Mutating a minibinder against an SH3b domain-containing protein

A tryptophan lies on a strand of the target, an SH3b domain-containing protein, with a tyrosine and a cluster of acidic side chains nearby. A 72-residue minibinder is modeled against this surface. All structures and binding effects here are computed, and none has been tested by experiment.

Target sequence: MRTGPSGLPLPRFVSLKSDRINLRGGPGQDYQVEWIYNREGLPVEIVAEYDNWRRIRDSEGDEGWVFHSLLSGRRTALITPWIRDKETRAELHRSASNTAKPTAILEPNVLVDVRECDGSWCRVRVQDVEGWIEQERLWGVYPGETIRP

Starting binder: MIKLGNLPKIILEGKEGMKVEIIELEGQKYYVIFDPDNDGKIVNKVKVDPNKNKVPLKTIEKLQKVVKEILQ

Modelled complex:
Amino acid sequence: MRTGPSGLPLPRFVSLKSDRINLRGGPGQDYQVEWIYNREGLPVEIVAEYDNWRRIRDSEGDEGWVFHSLLSGRRTALITPWIRDKETRAELHRSASNTAKPTAILEPNVLVDVRECDGSWCRVRVQDVEGWIEQERLWGVYPGETIRP
Amino acid sequence: MIKLGNLPKIILEGKEGMKVEIIELEGQKYYVIFDPDNDGKIVNKVKVDPNKNKVPLKTIEKLQKVVKEILQ
């Protein structure tokens, strides 16, 4: 396991604290802003650290720098954001099994809170709905990663 | 079954009640500005990429310019 200057793992998933966050070309206030994140809680992957700045990668493959205090250790994920077909659905299940009854049907790019992961399945929550989904359907959790409740 | 929306939200600075929302016209989605002093009517629109979780700064600048023009 690799750690950065903060003493925290690199790479690691974190989430955006607000719905207006500048994505900059470099680690400083004087670097050009090219994108504005507008989705509070969006999962992003920290891949480098410099001073109070974090280089992040998002589910769309873009990278840039964000000030550290705009990022939270709260774990979230996106449902199959690589799928562009809106007719594709992901199911949440009552338990960590494909044979368990579905509790919800979710579109691609829906944002969920990650409550726990056993290495293959995660328990996630969105609004008042909770259920289990395979980790491979999530962007925001590593393959084989365990997350304790 | 529950279907959950996934489109990003834009917040612009402007007068109270002014907001940016997403609407769909003929299969194409747009960011639109509602002006509370113009009967809540749409006063501008910009196409949305539904697969993006972020907006180019230039798009924000275009929308903000429209808001400033309304406030004149």

Each step mutates the binder and compares the variant with the reference, the best design so far.

Step 1. What is the binding consequence of lysine 3 to isoleucine with leucine 4 to valine?

Prediction: Enhanced binding, and both mutations are kept. Lys3 sits near the target's like-charged Arg89, whereas Ile3 forms backbone hydrogen bonds with target Ile105 and Glu107 and rests against Leu106, Val126 and Val129. Position 4 moves from that hydrophobic patch to target Glu107. Relief of repulsion may help, but neither mutation is tested alone.

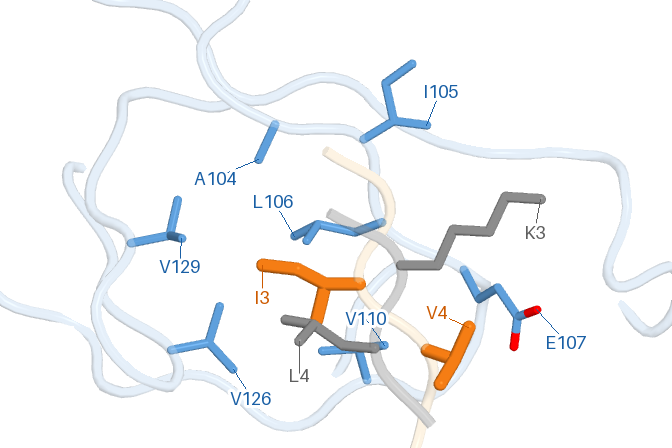
Lysine 3 to isoleucine and leucine 4 to valine, old side chains gray and new orange, with target Ile105, Leu106, Glu107 and Val126 in blue. Throughout, dashed lines are the polar contacts of just the one model drawn; the text counts only contacts that most of the models share.

Step 2. What does lysine 45 to valine do to affinity?

Prediction: Raises it greatly, and Val45 is carried forward. Lys45, in the binder's third strand, has no lasting target contact. With valine the pose shifts, and the backbone here hydrogen-bonds to target Asn38. Valine's branched side chain favors strands, so it may work by steadying the binder's sheet.

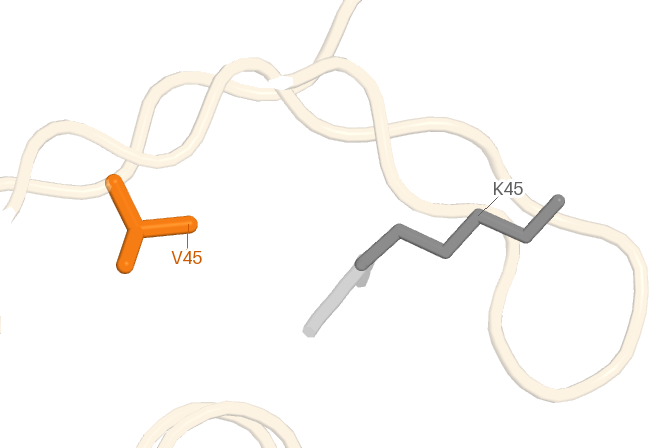
Lysine 45 to valine, with the old binder laid onto the new pose.

Step 3. Is the effect of asparagine 53 to methionine on affinity positive, negative or null?

Prediction: Negative, so Asn53 stays. This loop residue hydrogen-bonds to target Arg39, Glu60 and Asn109. Methionine keeps the backbone bond to target Asn38 and lies against Tyr37 and Leu42, but its nonpolar bulk seems a poor substitute for the amide's network.

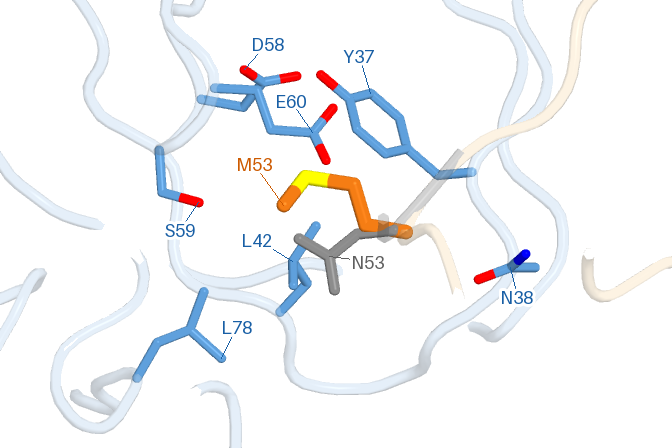
Asparagine 53 to methionine, with target Tyr37, Asn38, Leu42 and Glu60.

Step 4. Is lysine 54 to isoleucine with valine 55 to leucine enhancing, neutral or detrimental for affinity?

Prediction: Severely detrimental. In the reference's fourth strand, Lys54 lies along target Trp35 and Tyr37 and forms salt bridges with Asp58, Glu60 and Asp62, while binder Val55 pairs its backbone with target Ile36. The variant cannot be placed reliably. Losing the positive charge is a likely cause, though both residues change together.

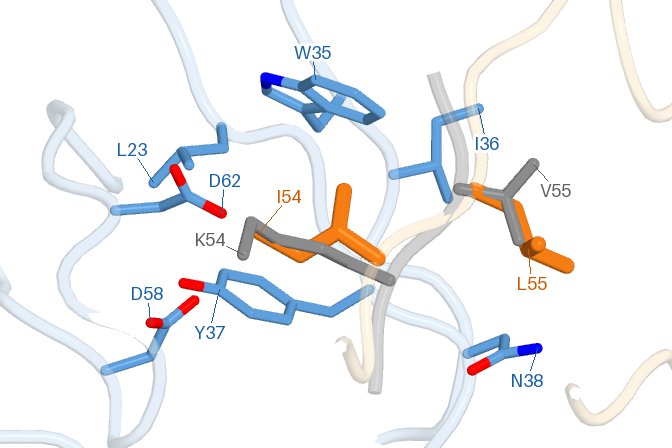
Lysine 54 to isoleucine and valine 55 to leucine, with target Trp35, Ile36, Asp58 and Asp62.

Step 5. Is glycine 5 to lysine with isoleucine 11 to asparagine neutral as far as binding goes?

Prediction: No, it is beneficial, and both join the reference. Gly5 only brushes target Glu107, whereas Lys5 settles against that acidic residue. Asn11 grazes target Asp19, where Ile11 has no stable contact. Binder Asn6 also gains a hydrogen bond to target Arg39, although some other contacts disappear. The credit cannot be divided between the mutations.

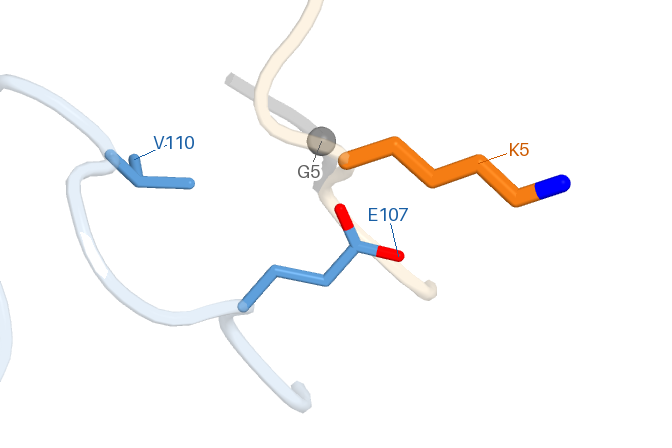
Glycine 5 to lysine, with target Glu107 and Val110.

Step 6. Would methionine 1 to tyrosine with isoleucine 3 to phenylalanine be preferred over the reference?

Prediction: No, they bind about equally, so the reference stands. Tyr1 keeps contact with target Ile105 and trades Pro102 and Ala104 for Thr103. Ile3 by now only skims the target, and Phe3 reaches target Arg89, Ile105 and Glu107 without evident benefit.

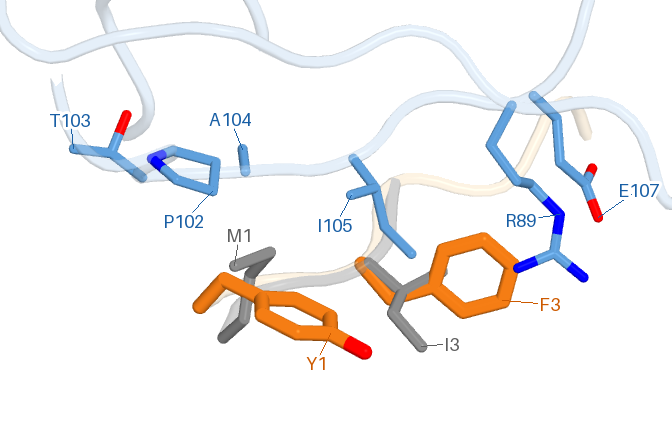
Methionine 1 to tyrosine and isoleucine 3 to phenylalanine, with target Arg89, Thr103 and Ile105.

Step 7. How does binding respond to asparagine 6 to glycine with lysine 54 to isoleucine?

Prediction: Greatly reduced binding. No dependable pose emerges. The mutations remove both the Asn6 side chain, which sits by target Arg39, Asn109 and Val110, and the charge facing the acidic cluster. Ile54 is shared with step 4, which casts suspicion on it without isolating it.

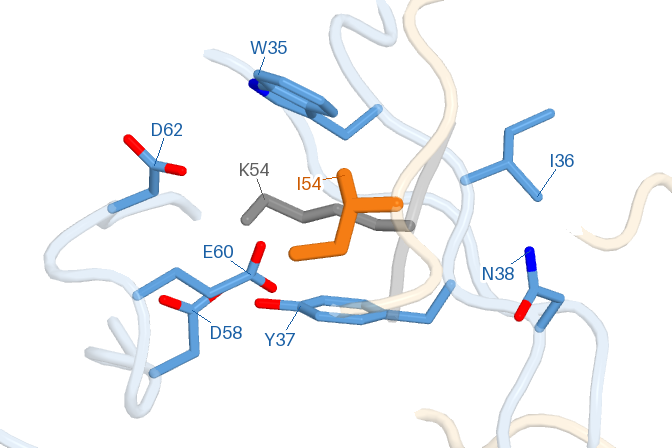
Lysine 54 to isoleucine, laid onto the earlier pose, with target Asp58, Glu60 and Asp62.

Step 8. What does lysine 47 to proline do to affinity?

Prediction: Raises it, and Pro47 is kept. Either residue makes only glancing contact with target Asn38 from the third strand. Elsewhere, binder Asn53 gains hydrogen bonds to target Asn38 and Asn109, while binder Val45 and Val46 lose their hold on Asn38. Proline may act indirectly, stiffening the approach to the following loop.

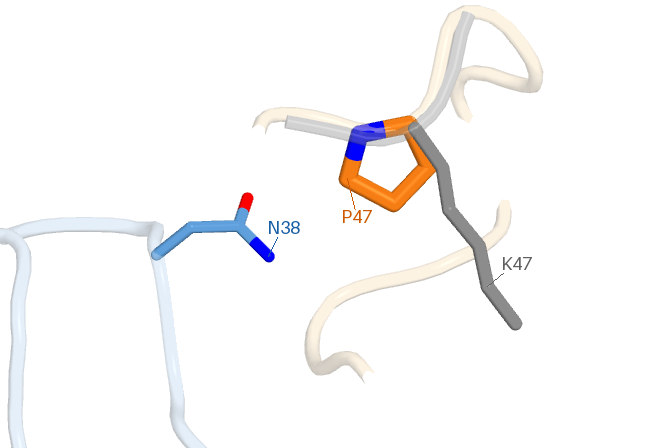
Lysine 47 to proline, with target Asn38.

Step 9. Is the effect of leucine 57 to valine on affinity positive, negative or null?

Prediction: Essentially null, so Leu57 stays. Both versions of this helix residue touch target Val33 and bond to the backbone of Glu34. Valine also meets target Trp35 and Ile36, but the extra packing brings no apparent advantage.

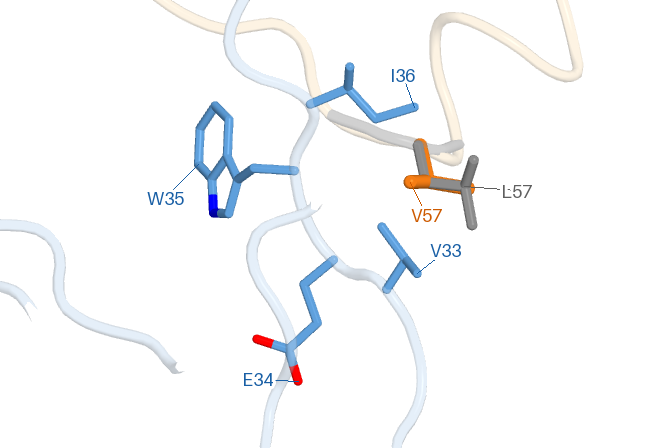
Leucine 57 to valine, with target Val33, Glu34, Trp35 and Ile36.

Step 10. How would you classify lysine 15 to arginine with valine 55 to phenylalanine: enhancing, neutral or detrimental?

Prediction: Detrimental. Arg15 turns a faint loop contact with target Asp19 into a salt bridge, and Phe55 adds packing against target Ile36 and Asn38 while retaining the backbone pairing. However, binder Asn53 loses its hydrogen bond to target Glu60. The ring may disturb that neighboring loop, though its effect is not isolated.

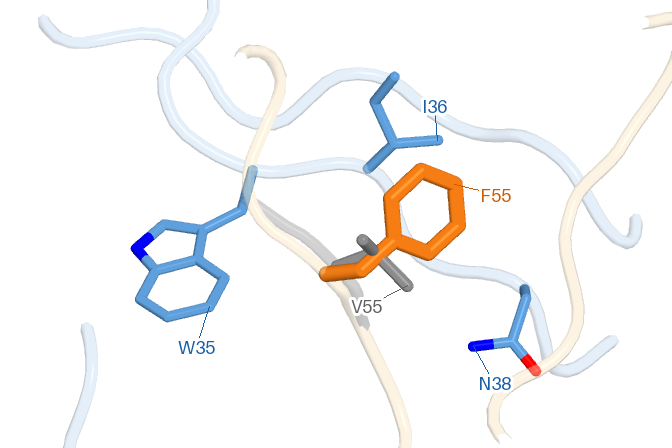
Valine 55 to phenylalanine, with target Trp35, Ile36 and Asn38.

Step 11. Is proline 47 to lysine with asparagine 53 to serine a neutral change for binding?

Prediction: No, it is detrimental. Position 47 still only grazes target Asn38. The shorter Ser53 keeps bonds to target Asn38 and Glu60 but misses Arg39 and Asn109. Since the pair also undoes step 8, serine's share of the loss is uncertain.

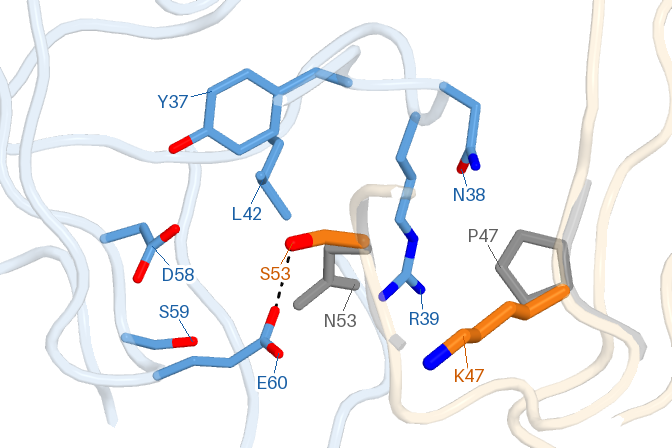
Asparagine 53 to serine and proline 47 to lysine, with target Asn38, Arg39 and Glu60.

Step 12. Would isoleucine 2 to glutamate with lysine 52 to histidine engage the target better than the reference?

Prediction: No, neither design has a clear edge. Glu2 preserves the backbone bond to target Ile105 and the contact with Val129, and His52, like lysine, hardly reaches target Glu60. These loop positions appear tolerant, and the reference is unchanged.

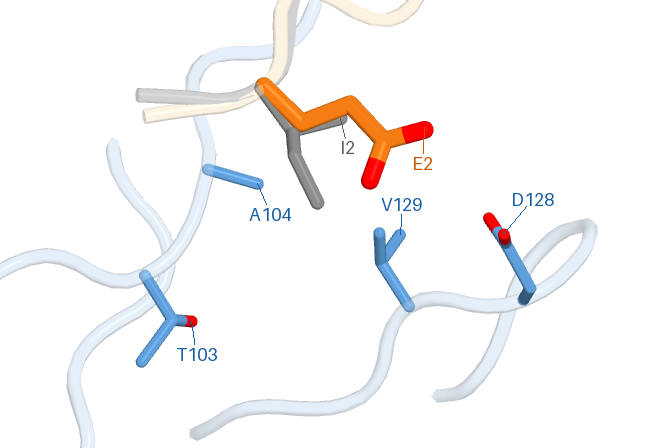
Isoleucine 2 to glutamate, with target Thr103, Ala104 and Val129.

Step 13. What is the binding consequence of asparagine 11 to tyrosine with lysine 54 to tryptophan?

Prediction: Sharply reduced binding. The variant has no trustworthy placement, so its contacts cannot be read. Asn11 is marginal to the interface, making position 54 the likelier cause. Tryptophan offers ample surface but no charge to complement the target's carboxylates.

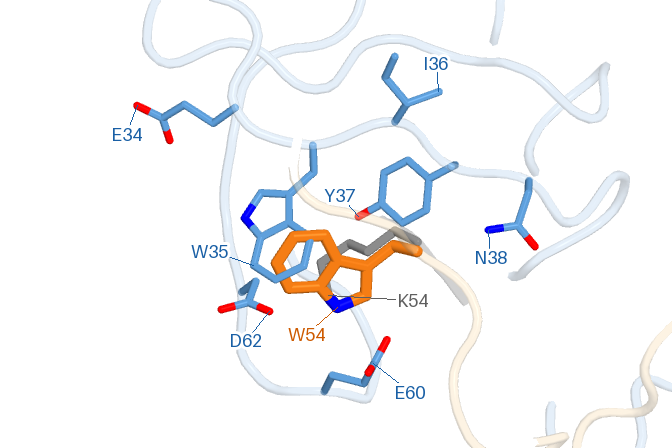
Lysine 54 to tryptophan, laid onto the earlier pose, with target Trp35, Tyr37, Glu60 and Asp62.

Step 14. What does lysine 54 to tyrosine, on its own, do to affinity?

Prediction: Reduces it greatly. Tyr54 holds no consistent target contact, giving up both the salt bridges and the packing against target Trp35 and Tyr37. This step isolates the position. Together with the isoleucine and tryptophan variants, it suggests that the site needs a slender chain with a positive tip.

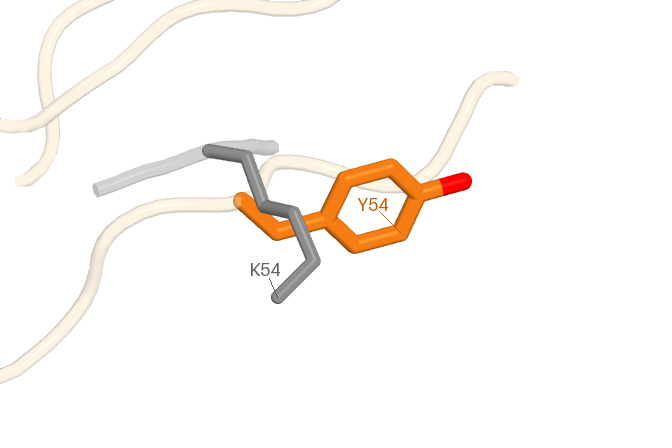
Lysine 54 to tyrosine, with the old binder laid onto the new pose.

Step 15. Is the effect of valine 46 to leucine with valine 55 to methionine positive, negative or null?

Prediction: Strongly negative. Position 46 still brushes target Asn38, and position 55 still pairs with target Ile36, so local contacts do not explain the drop. Farther off, binder Val43 and Asn44 lose hydrogen bonds to target Arg20 and Asp19. Replacing strand-favoring valines may distort the binder's sheet.

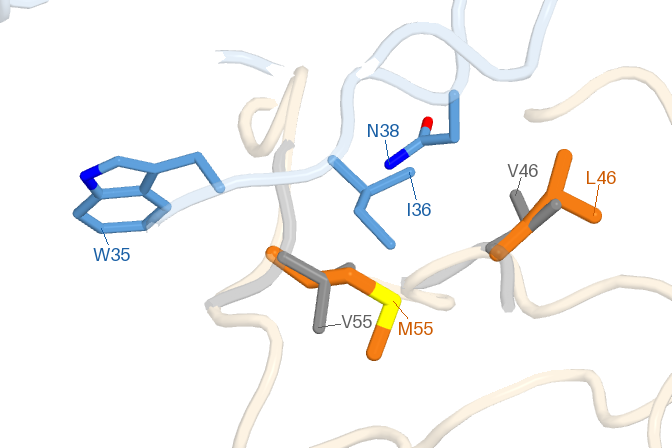
Valine 55 to methionine and valine 46 to leucine, with target Trp35, Ile36 and Asn38.

Step 16. Is valine 4 to methionine with valine 55 to methionine enhancing, neutral or detrimental?

Prediction: Detrimental. In the current reference, Val4 bonds to the backbone of target Ile105 and Glu107 and nestles against Leu106, Val110 and Val126. Met4 keeps most of this, exchanging target Val110 for Gln127. Met55 retains its backbone pairing, but binder Asn53 loses its bond to target Glu60, as in step 10. Either mutation could contribute.

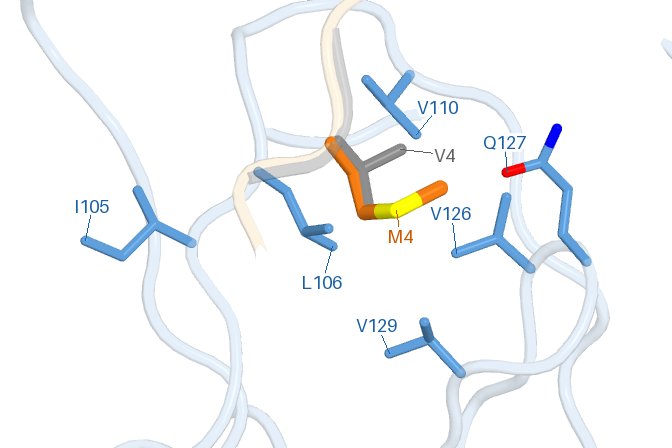
Valine 4 to methionine, with target Leu106, Val110, Val126 and Gln127.

Step 17. Is valine 55 to alanine neutral as far as binding goes?

Prediction: Yes, roughly neutral, and Val55 stays. Alanine makes the same backbone bond to target Ile36. Valine's branching therefore seems dispensable here, and any trouble from the other replacements more plausibly comes from their size.

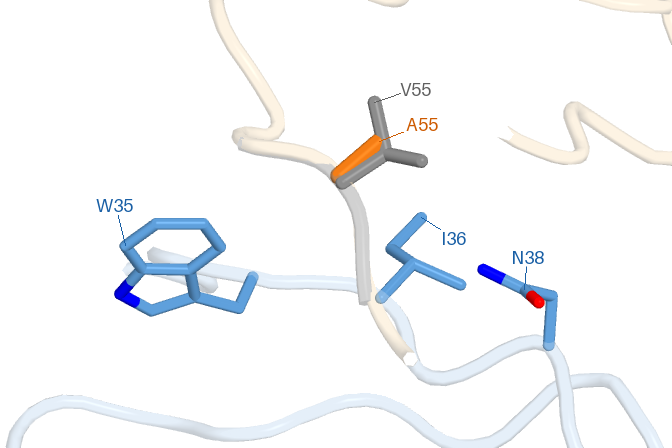
Valine 55 to alanine, with target Trp35, Ile36 and Asn38.

Step 18. Would isoleucine 60 to methionine be preferred over the reference?

Prediction: No, binding is about the same, so Ile60 remains. Both side chains reach from the binder's helix to target Ile36, and either nonpolar shape appears adequate. A new backbone hydrogen bond from binder Ile42 to target Arg20 makes no evident difference.

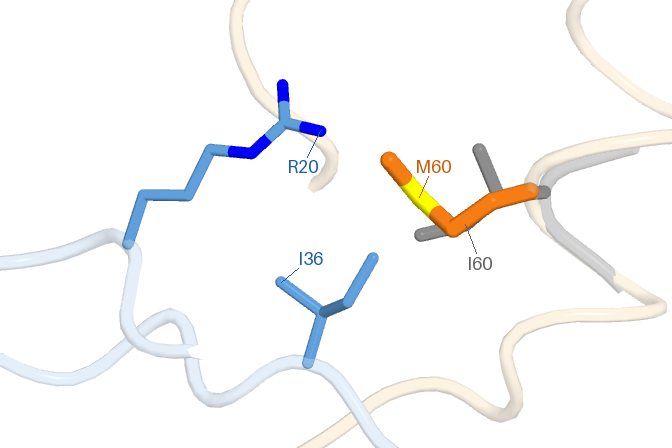
Isoleucine 60 to methionine, with target Arg20 and Ile36.

Step 19. How does binding respond to lysine 52 to glutamine with valine 55 to arginine?

Prediction: Greatly reduced binding. Position 52 remains peripheral, drifting from target Glu60 to Asn38. Arg55 keeps the pairing with target Ile36 but brings positive charge near target Arg20, and binder Asn53 loses hydrogen bonds to target Asn38, Glu60 and Asn109. Bulk and repulsion are plausible causes, though glutamine may contribute.

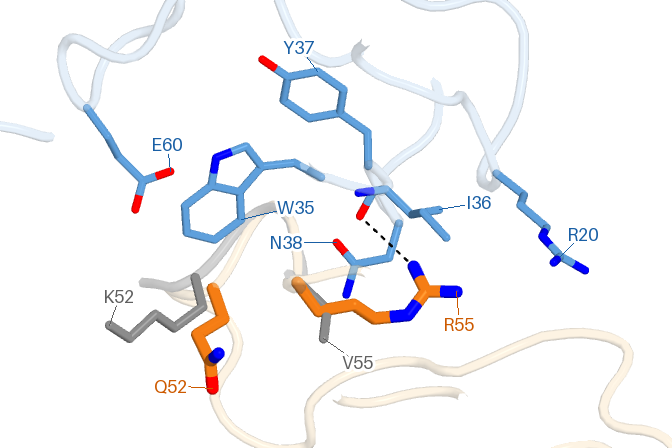
Valine 55 to arginine and lysine 52 to glutamine, with target Arg20, Ile36, Asn38 and Glu60.

The best design overall is the reference from step 8, which is predicted to bind far better than the start. It carries Ile3, Val4, Lys5, Asn11, Val45 and Pro47.

Final binder: MIIVKNLPKINLEGKEGMKVEIIELEGQKYYVIFDPDNDGKIVNVVPVDPNKNKVPLKTIEKLQKVVKEILQ

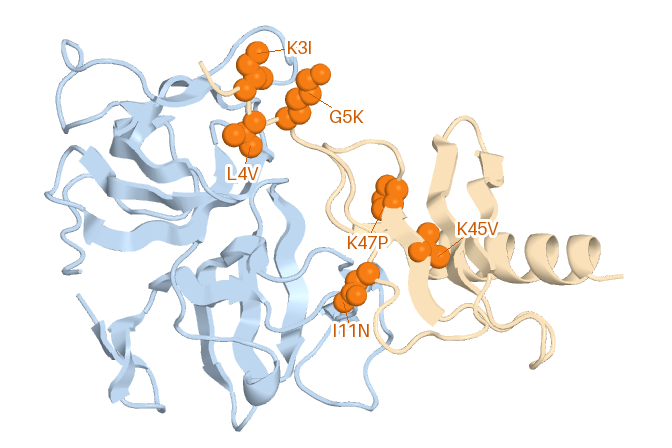
The final complex, with the target pale blue, the binder pale orange and side chains that differ from the start as orange spheres.

Above all, the predictions favor lysine at binder position 54, lying along target Trp35 and Tyr37 with its charge among Asp58, Glu60 and Asp62. Beside it they favor asparagine at 53, whose amide can both donate and accept hydrogen bonds. Binder positions 55 and 57 grip the target's strand through their backbones, with a small side chain, valine or alanine, suiting 55. Nonpolar residues at 57 and 60 cover target Val33 and Ile36 with some freedom of shape.

At the binder's N-terminus, the favored arrangement pairs the backbone with target Ile105 and Glu107, sets Val4 on the hydrophobic patch and Lys5 against Glu107, and leaves position 3 uncharged. In the third strand, valine at 45 and proline at 47 are preferred to lysine, probably for the shape they give the binder.

The predictions argue against uncharged replacements for Lys54, methionine at 53 and, less certainly, bulk at 55 or positive charge beside target Arg20 or Arg89. Added contacts alone are a poor guide, since several variants gain them without any predicted gain in binding.